# Shaping a nanobody against a Streptomyces monooxygenase family protein

A helix-borne tryptophan marks this site, and all three CDR loops of the starting nanobody touch it. The target is an antibiotic biosynthesis monooxygenase family protein from Streptomyces.

Target sequence: MDAFAEKWEQRAAIMSKKPGFIDTKLHRARASDGRFQLVNVAHWESQEAWEAATADPGFASRADAARESKETPATPNPGLYDVVVTFP

Starting nanobody: QVQLQESGGGLVQPGGSLRLSCAASGRISGIYAMSWFRQAPGKEREFVAVAGWSGRYTFYADSVQGRFTVSRDDAKNTVYLQMNSLKPEDTAVYYCAILTLYFGFFVPEYWGQGTQVTVSA

Computed backbone of the complex, before any changes:
């Protein structure tokens, strides 16, 4: 888990340099009986910015990330959402 | 279970063209990219091209930029690679891949069997 989080942070640093990036957080479940043990939330200025950034392979982490996903397997459940309420 | 089937490889002369196709079957979650890789004899598999989630954004390896074009047809769940101005160094087995979103990055998860492209006089 610590190795996964460290590698994720390295990939997040690459992602944070892309136009339109706002922030990202990786969360770990406090209780082991939750549906998802890890939750990643990322904010981008637009879907267009996110599409452009994620299609760019120029930060050679894709091969490393594929190898790491096999070493620390987790089934991803990706989704795109609009922020509809911010409080405060 | 996702299965990928490449087609369109073959023998072609330098300067020629080929169009590769890769059809995906099975259920894929709604956010994925489609990509082409290649592997020449004695070399590691290398990135060639990727079409992002909507197909609107594409990227290419420097060695193929301006000669190859990747595109997606989501209705057929198919990715294409149009290869123009082929050179002997393009000789390789070409692999289709589905890249799934893994904690913020697209990573290769599903691979096809590969199709041979040979560029020779």
């Amino acid at each position: 888990m610590d190795a996964f989080a460290e590698k994720w942070e390295q990939r997040a640093a690459i992602m944070s340099k892309k136009p339109g990036f706002i922030d990202t957080k990786l969360h770990r479940a406090r209780a082991s009986d939750g549906r998802f043990q890890l939750v990643n939330v990322a904010h981008w200025e637009s879907q267009e910015a996110w599409e452009a950034a994620t299609a760019d392979p120029g930060f050679a982490s894709r091969a490393d990330a594929a190898r790491e996903s096999k070493e620390t397997p987790a089934t991803p459940n990706p989704g795109l959402y609009d922020v509809v309420v911010t409080f405060p | 279970q996702v299965q990928l089937q490449e087609s369109g490889g073959g023998l072609v002369q330098p300067g020629g063209s080929l169009r590769l196709s890769c059809a995906a079957s099975g259920r894929i979650s709604g956010i994925y990219a489609m990509s082409w890789f290649r592997q020449a004899p004695g070399k590691e598999r290398e990135f060639v091209a990727v079409a992002g989630w909507s197909g609107r954004y594409t990227f290419y390896a420097d060695s193929v930029q301006g000669r190859f074009t990747v595109s997606r047809d989501d209705a057929k769940n198919t990715v294409y690679l149009q290869m123009n101005s082929l050179k002997p160094e393009d000789t390789a087995v070409y692999y289709c891949a589905i890249l799934t979103l893994y904690f913020g990055f697209f990573v290769p998860e599903y691979w096809g069997q590969g199709t041979q492209v040979t560029v020779s006089a």

Nothing here is measured: every structure and every change in binding is a model's prediction. Numbering runs sequentially along each chain, not by an antibody scheme, and residues are the binder's unless labelled as the target's. Each step is compared with the working design, the best so far.

## Step 1: L101→K

L101 in CDR3 rests against target W50 and P78. With lysine there, predicted binding is sharply reduced, and the model finds no reliable pose. A charge is probably costly to bury against these two rings. The starting sequence remains the working design.

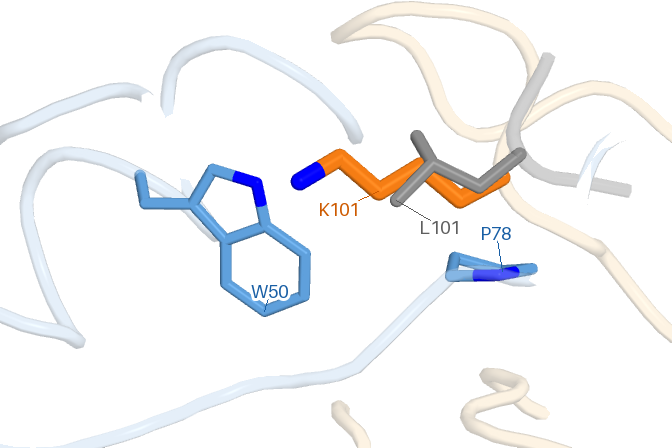
L101→K beside target W50 and P78, with the old side chain gray, the new one orange and target residues blue. Here and below, any dashes link polar atoms that lie close in one sampled model; the text follows the consensus of the predictions, so the two can differ.

## Step 2: I31→L + F103→I + F106→P

I31 in CDR1 touches target W50, P78, G79 and L80. In CDR3, F103 sits among target F4, L26, L38, N40 and A74, its backbone hydrogen-bonded to target W8, while F106 meets target T54.

The variant outperforms in silico and becomes the working design. L31 keeps all but target G79. I103 retains the backbone bond and nestles against target F4, W8, L26 and A74. P106 touches target T54 and F59, and W53 gains hydrogen bonds to target E51 and T54. Smaller CDR3 side chains may let the loops seat better, though this step cannot apportion credit.

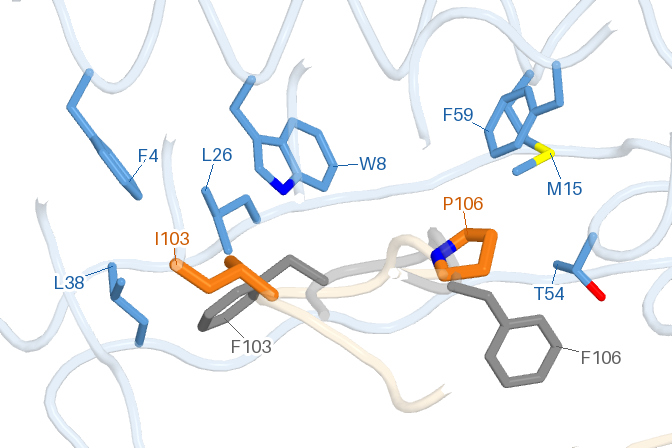
F103→I and F106→P among target F4, W8, L26, T54 and F59.

## Step 3: P106→W

P106 lies against target T54 and F59. Tryptophan underperforms by a wide margin in silico. It reaches target W50 and hydrogen-bonds to the target T54 backbone, but the binder shifts and W53 loses target W50 and E51. The large ring seems to compete with CDR2 for the same surface.

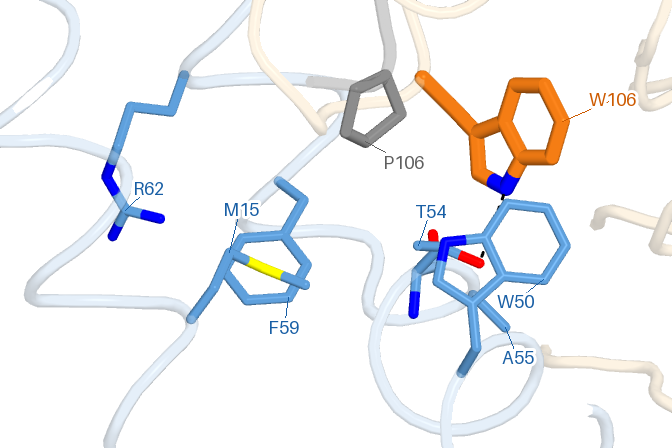
P106→W near target W50, T54 and F59.

## Step 4: G30→M + W53→L + L101→F

G30 grazes target P78, W53 in CDR2 covers target W50, E51 and T54, and L101 touches target W50 and P78. Predicted binding is reduced. M30 finds no lasting partner, L53 keeps only target W50, and F101 adds target T54. Losing the indole's broad face and hydrogen bond is a plausible cause, but is not isolated.

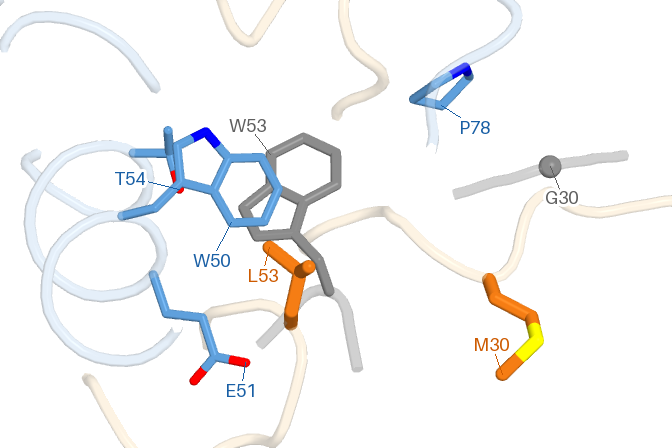
W53→L and G30→M with target W50, E51, T54 and P78.

## Step 5: R56→K + Y102→D + G104→S

R56 has no stable contact, and G104 brushes target N40. Y102 lies along target A65, E68, S69, T72 and A74, hydrogen-bonding to the backbone of that threonine.

The combination greatly reduces predicted binding. K56 stays unengaged, D102 forms a salt bridge with target R11, and S104 hydrogen-bonds to target N40. Meanwhile I103 loses its backbone bond and its contacts with target L26 and A74, suggesting that the new polar pairings unseat the loop tip.

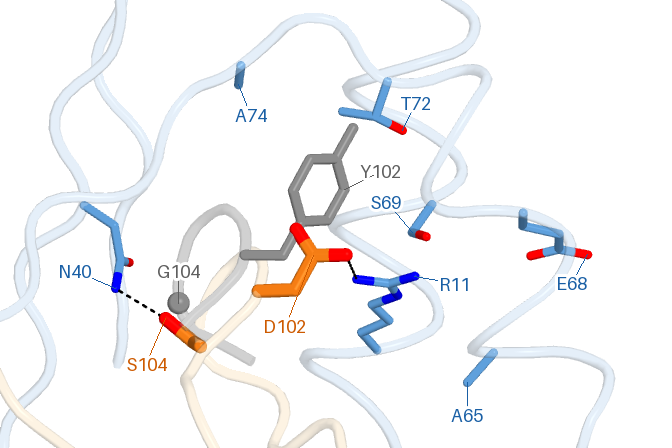
Y102→D and G104→S with target R11, N40, S69 and T72.

## Step 6: L99→E + Y102→K + F105→V

L99 skims target R62, Y102 spans the target surface from A65 to A74, and F105 covers target W8, R11, A12 and M15. In silico, the variant underperforms badly. E99 hardly engages, K102 bonds to the target backbone at S69 and T72, and V105 meets target R11, M15 and F59. The pose moves and W53 loses its hydrogen bonds, perhaps because the two aromatic rings help position the binder.

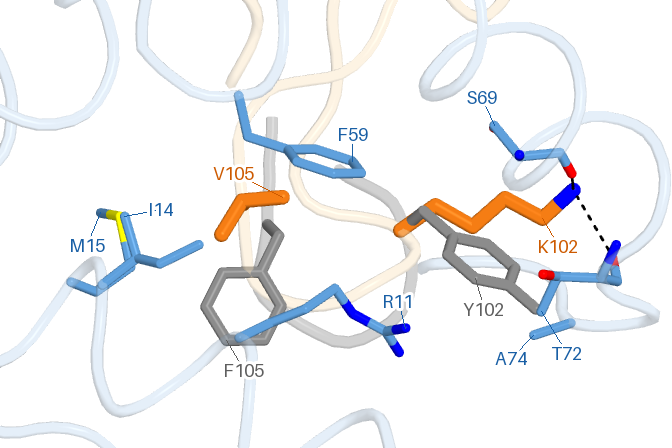
Y102→K and F105→V with target R11, M15, S69 and T72.

## Step 7: G52→R + L101→Y + G104→Y

G52 and G104 lightly touch target E51 and N40 respectively, while L101 sits on target W50 and P78. Predicted binding is severely reduced, with no convincing pose. All three substitutions add bulk, so crowding is a reasonable guess.

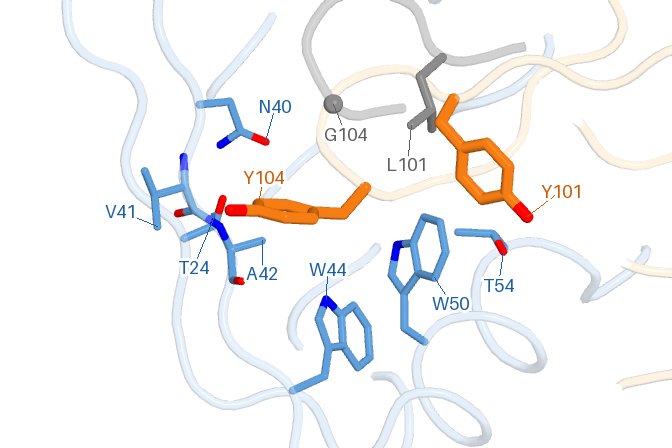
G104→Y and L101→Y overlaid on the working design's pose, near target N40, W44 and W50.

## Step 8: L31→H + R56→L + I103→E

L31 contacts target W50, P78 and L80, R56 is unengaged, and I103 occupies the pocket of target F4, W8, L26 and A74. This set strongly underperforms in silico. In a shifted pose, H31 only grazes target P78 and L56 has no steady partner. E103 keeps target F4 but pairs with target R11. Both nonpolar patches probably disfavor polar replacements.

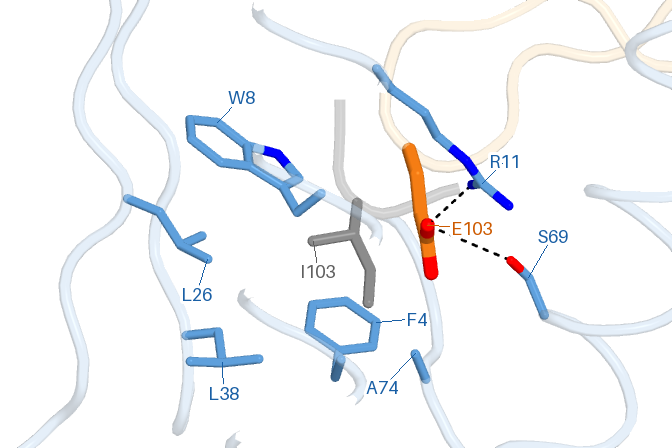
I103→E among target F4, W8, R11, L26 and A74.

## Step 9: L31→G

This substitution removes the side chain lying across target W50, P78 and L80. Predicted binding is reduced. Glycine retains just a glancing contact with target P78, and W53 loses its backbone bond to target E51. Leucine appears to supply useful nonpolar coverage and may steady CDR2.

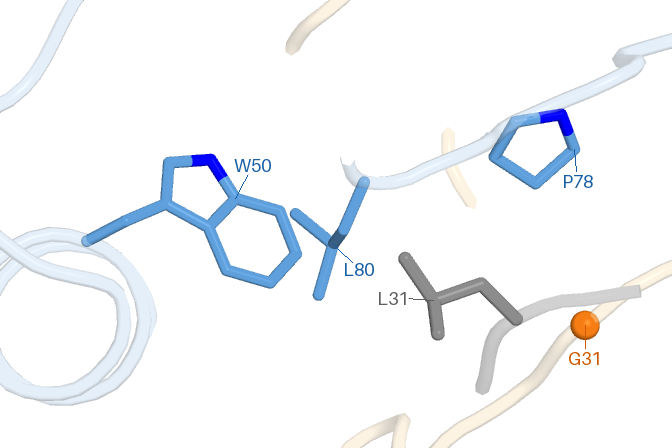
L31→G beside target W50, P78 and L80.

## Step 10: I28→T

I28 in CDR1 makes no persistent contact with the target. Threonine improves predicted binding and joins the working design. T28 is equally unengaged, but framework F37 gains target R62, and F47 moves from target P57 to A55 and D56. Y102 and F105 give up some packing. These distant changes do not clearly explain the gain.

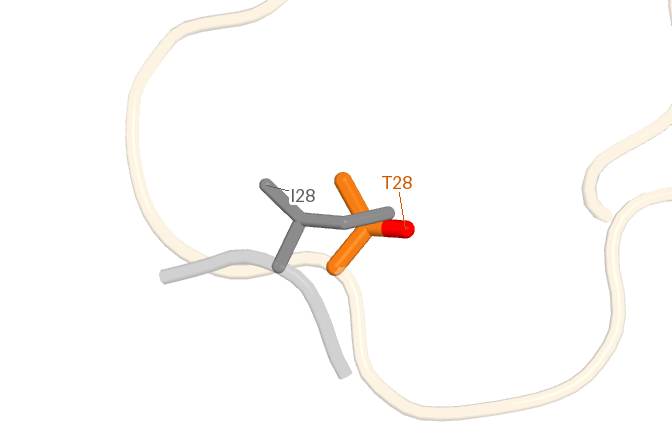
I28→T, with no target residue near enough to draw.

## Step 11: V107→E

V107 in CDR3 rests on target A65 and A66. Glutamate underperforms heavily in silico. It leaves both alanines, touching target S69 and forming a salt bridge with target R11, while F47 loses target A55 and D56. The charge pair apparently cannot replace a snug nonpolar fit.

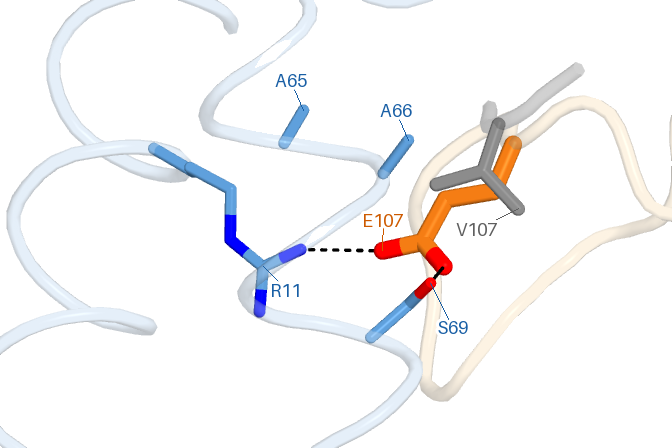
V107→E with target R11, A65, A66 and S69.

## Step 12: V50→I + Y57→N + I103→T

In CDR2, V50 touches target A55 and Y57 lies over target Q47, E48 and E51. I103 fills the pocket by target F4 and W8. Together the substitutions reduce predicted binding. I50 keeps its contact, N57 holds only target E51, and T103 retains the backbone bond without the packing. Lost coverage at 57 or 103 is the likely cost.

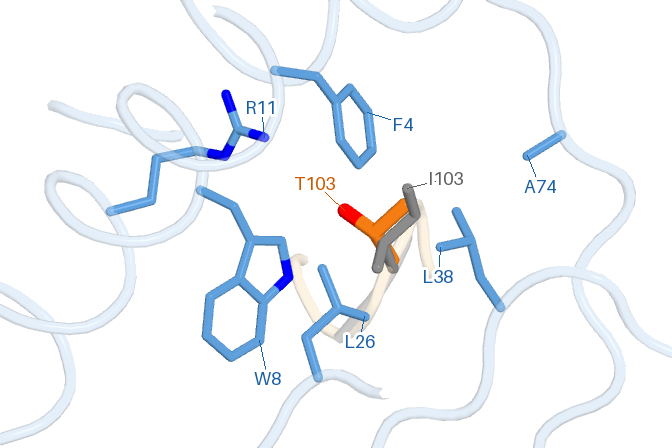
I103→T among target F4, W8, L26 and A74.

## Step 13: S54→G

S54 in CDR2 hydrogen-bonds to target Q47 and E51, also reaching the latter through its backbone. Predicted binding is steeply reduced by this single substitution. G54 makes no lasting contact, and a new salt bridge from R56 to target E51 does not compensate. The small hydroxyl probably anchors the loop, which glycine may also loosen.

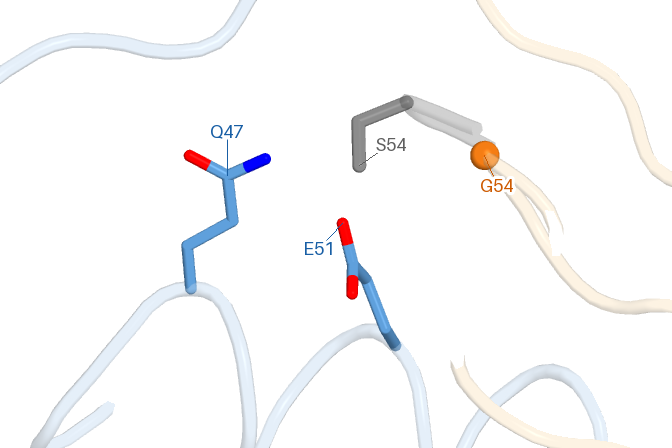
S54→G beside target Q47 and E51.

## Step 14: Y57→R + L101→W + Y102→I

Y57 covers target Q47, E48 and E51, and L101 meets target W50 and P78. Y102 touches target S69 and A74 and hydrogen-bonds to target E68 and T72. The variant falls far below the working design in silico. No trustworthy pose emerges, so crowding at 101 and loss of the tyrosines remain conjectures.

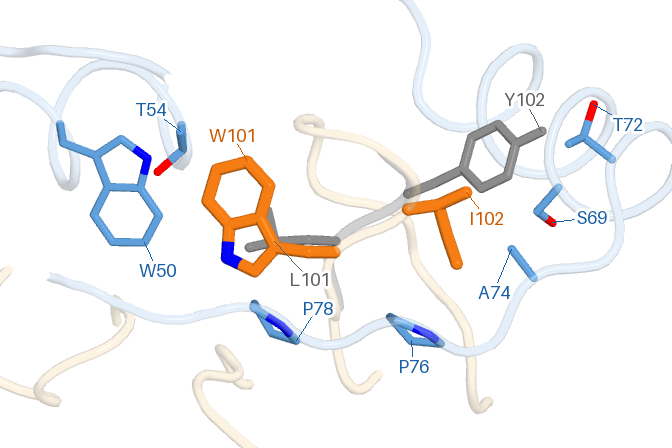
Y102→I and L101→W with target W50, S69, T72 and P78.

## Step 15: F105→Y

F105 now lies among target R11, M15, P57, S61 and A65. Adding a hydroxyl leaves predicted binding much reduced. Y105 keeps target R11 and A65 and gains target F59, but loses the other three. The space may be too tight or too nonpolar for the extra oxygen.

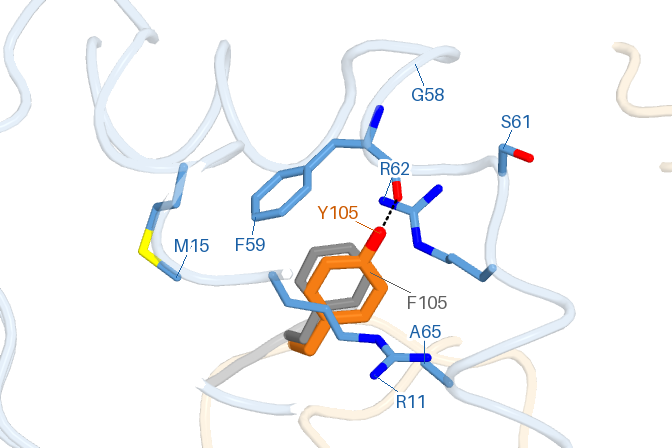
F105→Y among target R11, M15, F59, S61 and A65.

## Step 16: G104→D + F105→L + P106→V

G104 brushes target N40, F105 bridges the target helices carrying M15 and A65, and P106 meets target T54 and P57. The trio underperforms drastically in silico and cannot be placed with confidence. Replacing both glycine and proline may disrupt the CDR3 turn, though no contacts are available to confirm it.

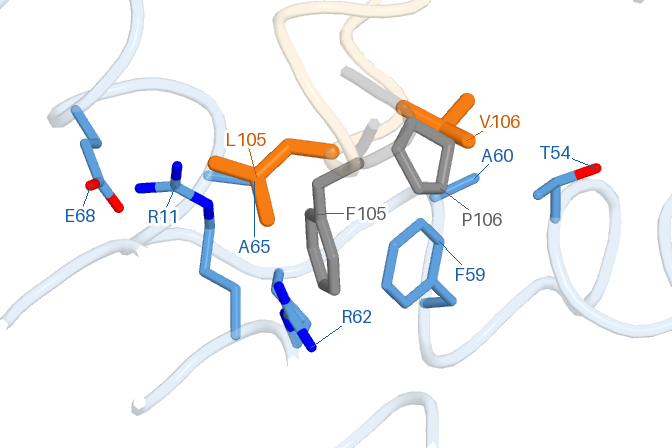
F105→L and P106→V near target R11, T54, F59 and A65.

## Step 17: I103→F

I103, against target F4, W8, L26 and A74, reverts to the starting residue. Predicted binding is reduced. Phenylalanine keeps the backbone bond but trades packing on target W8 and L26 for target L38. This isolates one substitution from step 2 and suggests that the branched aliphatic shape suits the pocket better.

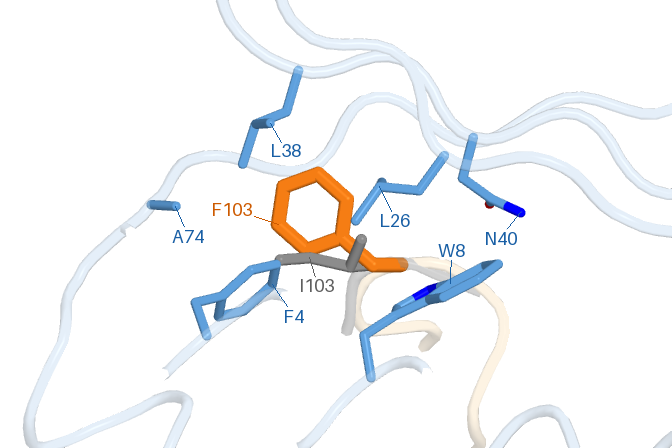
I103→F among target F4, W8, L26, L38 and A74.

## Step 18: V50→D + S54→G + L101→I

V50 touches target A55, S54 bonds to target Q47 and E51, and L101 lies on target W50 and P78. Predicted binding is greatly reduced, and no dependable pose results. S54→G is already costly alone, and aspartate near an acidic target helix may add to that. The effect of I101 cannot be separated.

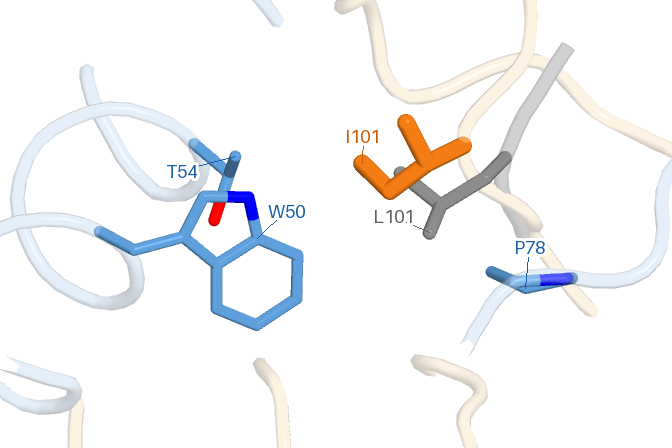
L101→I beside target W50, T54 and P78.

## What this target wants

The best design is the one from step 10, carrying I28→T + I31→L + F103→I + F106→P. It far outperforms the start in silico, with a moderately confident predicted interface.

Final nanobody: QVQLQESGGGLVQPGGSLRLSCAASGRTSGLYAMSWFRQAPGKEREFVAVAGWSGRYTFYADSVQGRFTVSRDDAKNTVYLQMNSLKPEDTAVYYCAILTLYIGFPVPEYWGQGTQVTVSA

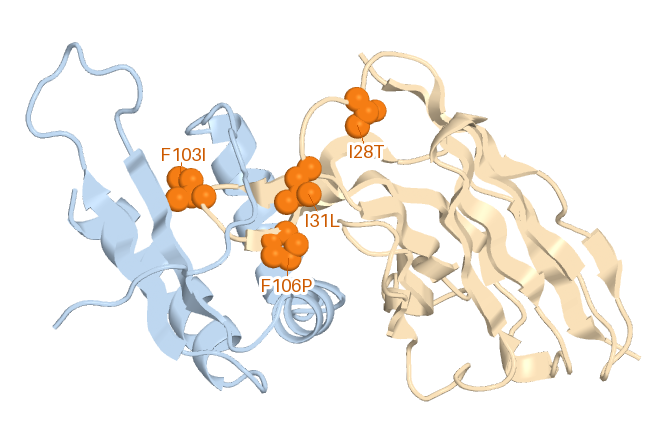
The final complex, with the target pale blue, the binder pale orange and side chains that differ from the start as orange spheres.

Around target W50 and P78, the predictions favor nonpolar coverage from L31, L101 and W53. Next to it, target Q47 and E51 are best served by hydrogen bonds from S54, with Y57 alongside. In CDR3, they favor isoleucine at 103 for the pocket of target F4, W8, L26 and A74, phenylalanine at 105 by target M15, and valine at 107 on target A65 and A66. Threonine is preferred at 28 for unclear reasons. Support for W53, Y57, Y102 and G104 comes only from combined substitutions, as does that for proline over phenylalanine at 106.

The predictions argue against charges on the nonpolar patches, tryptophan at 106, a hydroxyl on the ring at 105, and removing the side chain at 31 or 54. New salt bridges are a poor guide here: every variant that gains one with target R11 gives up packing and underperforms in silico.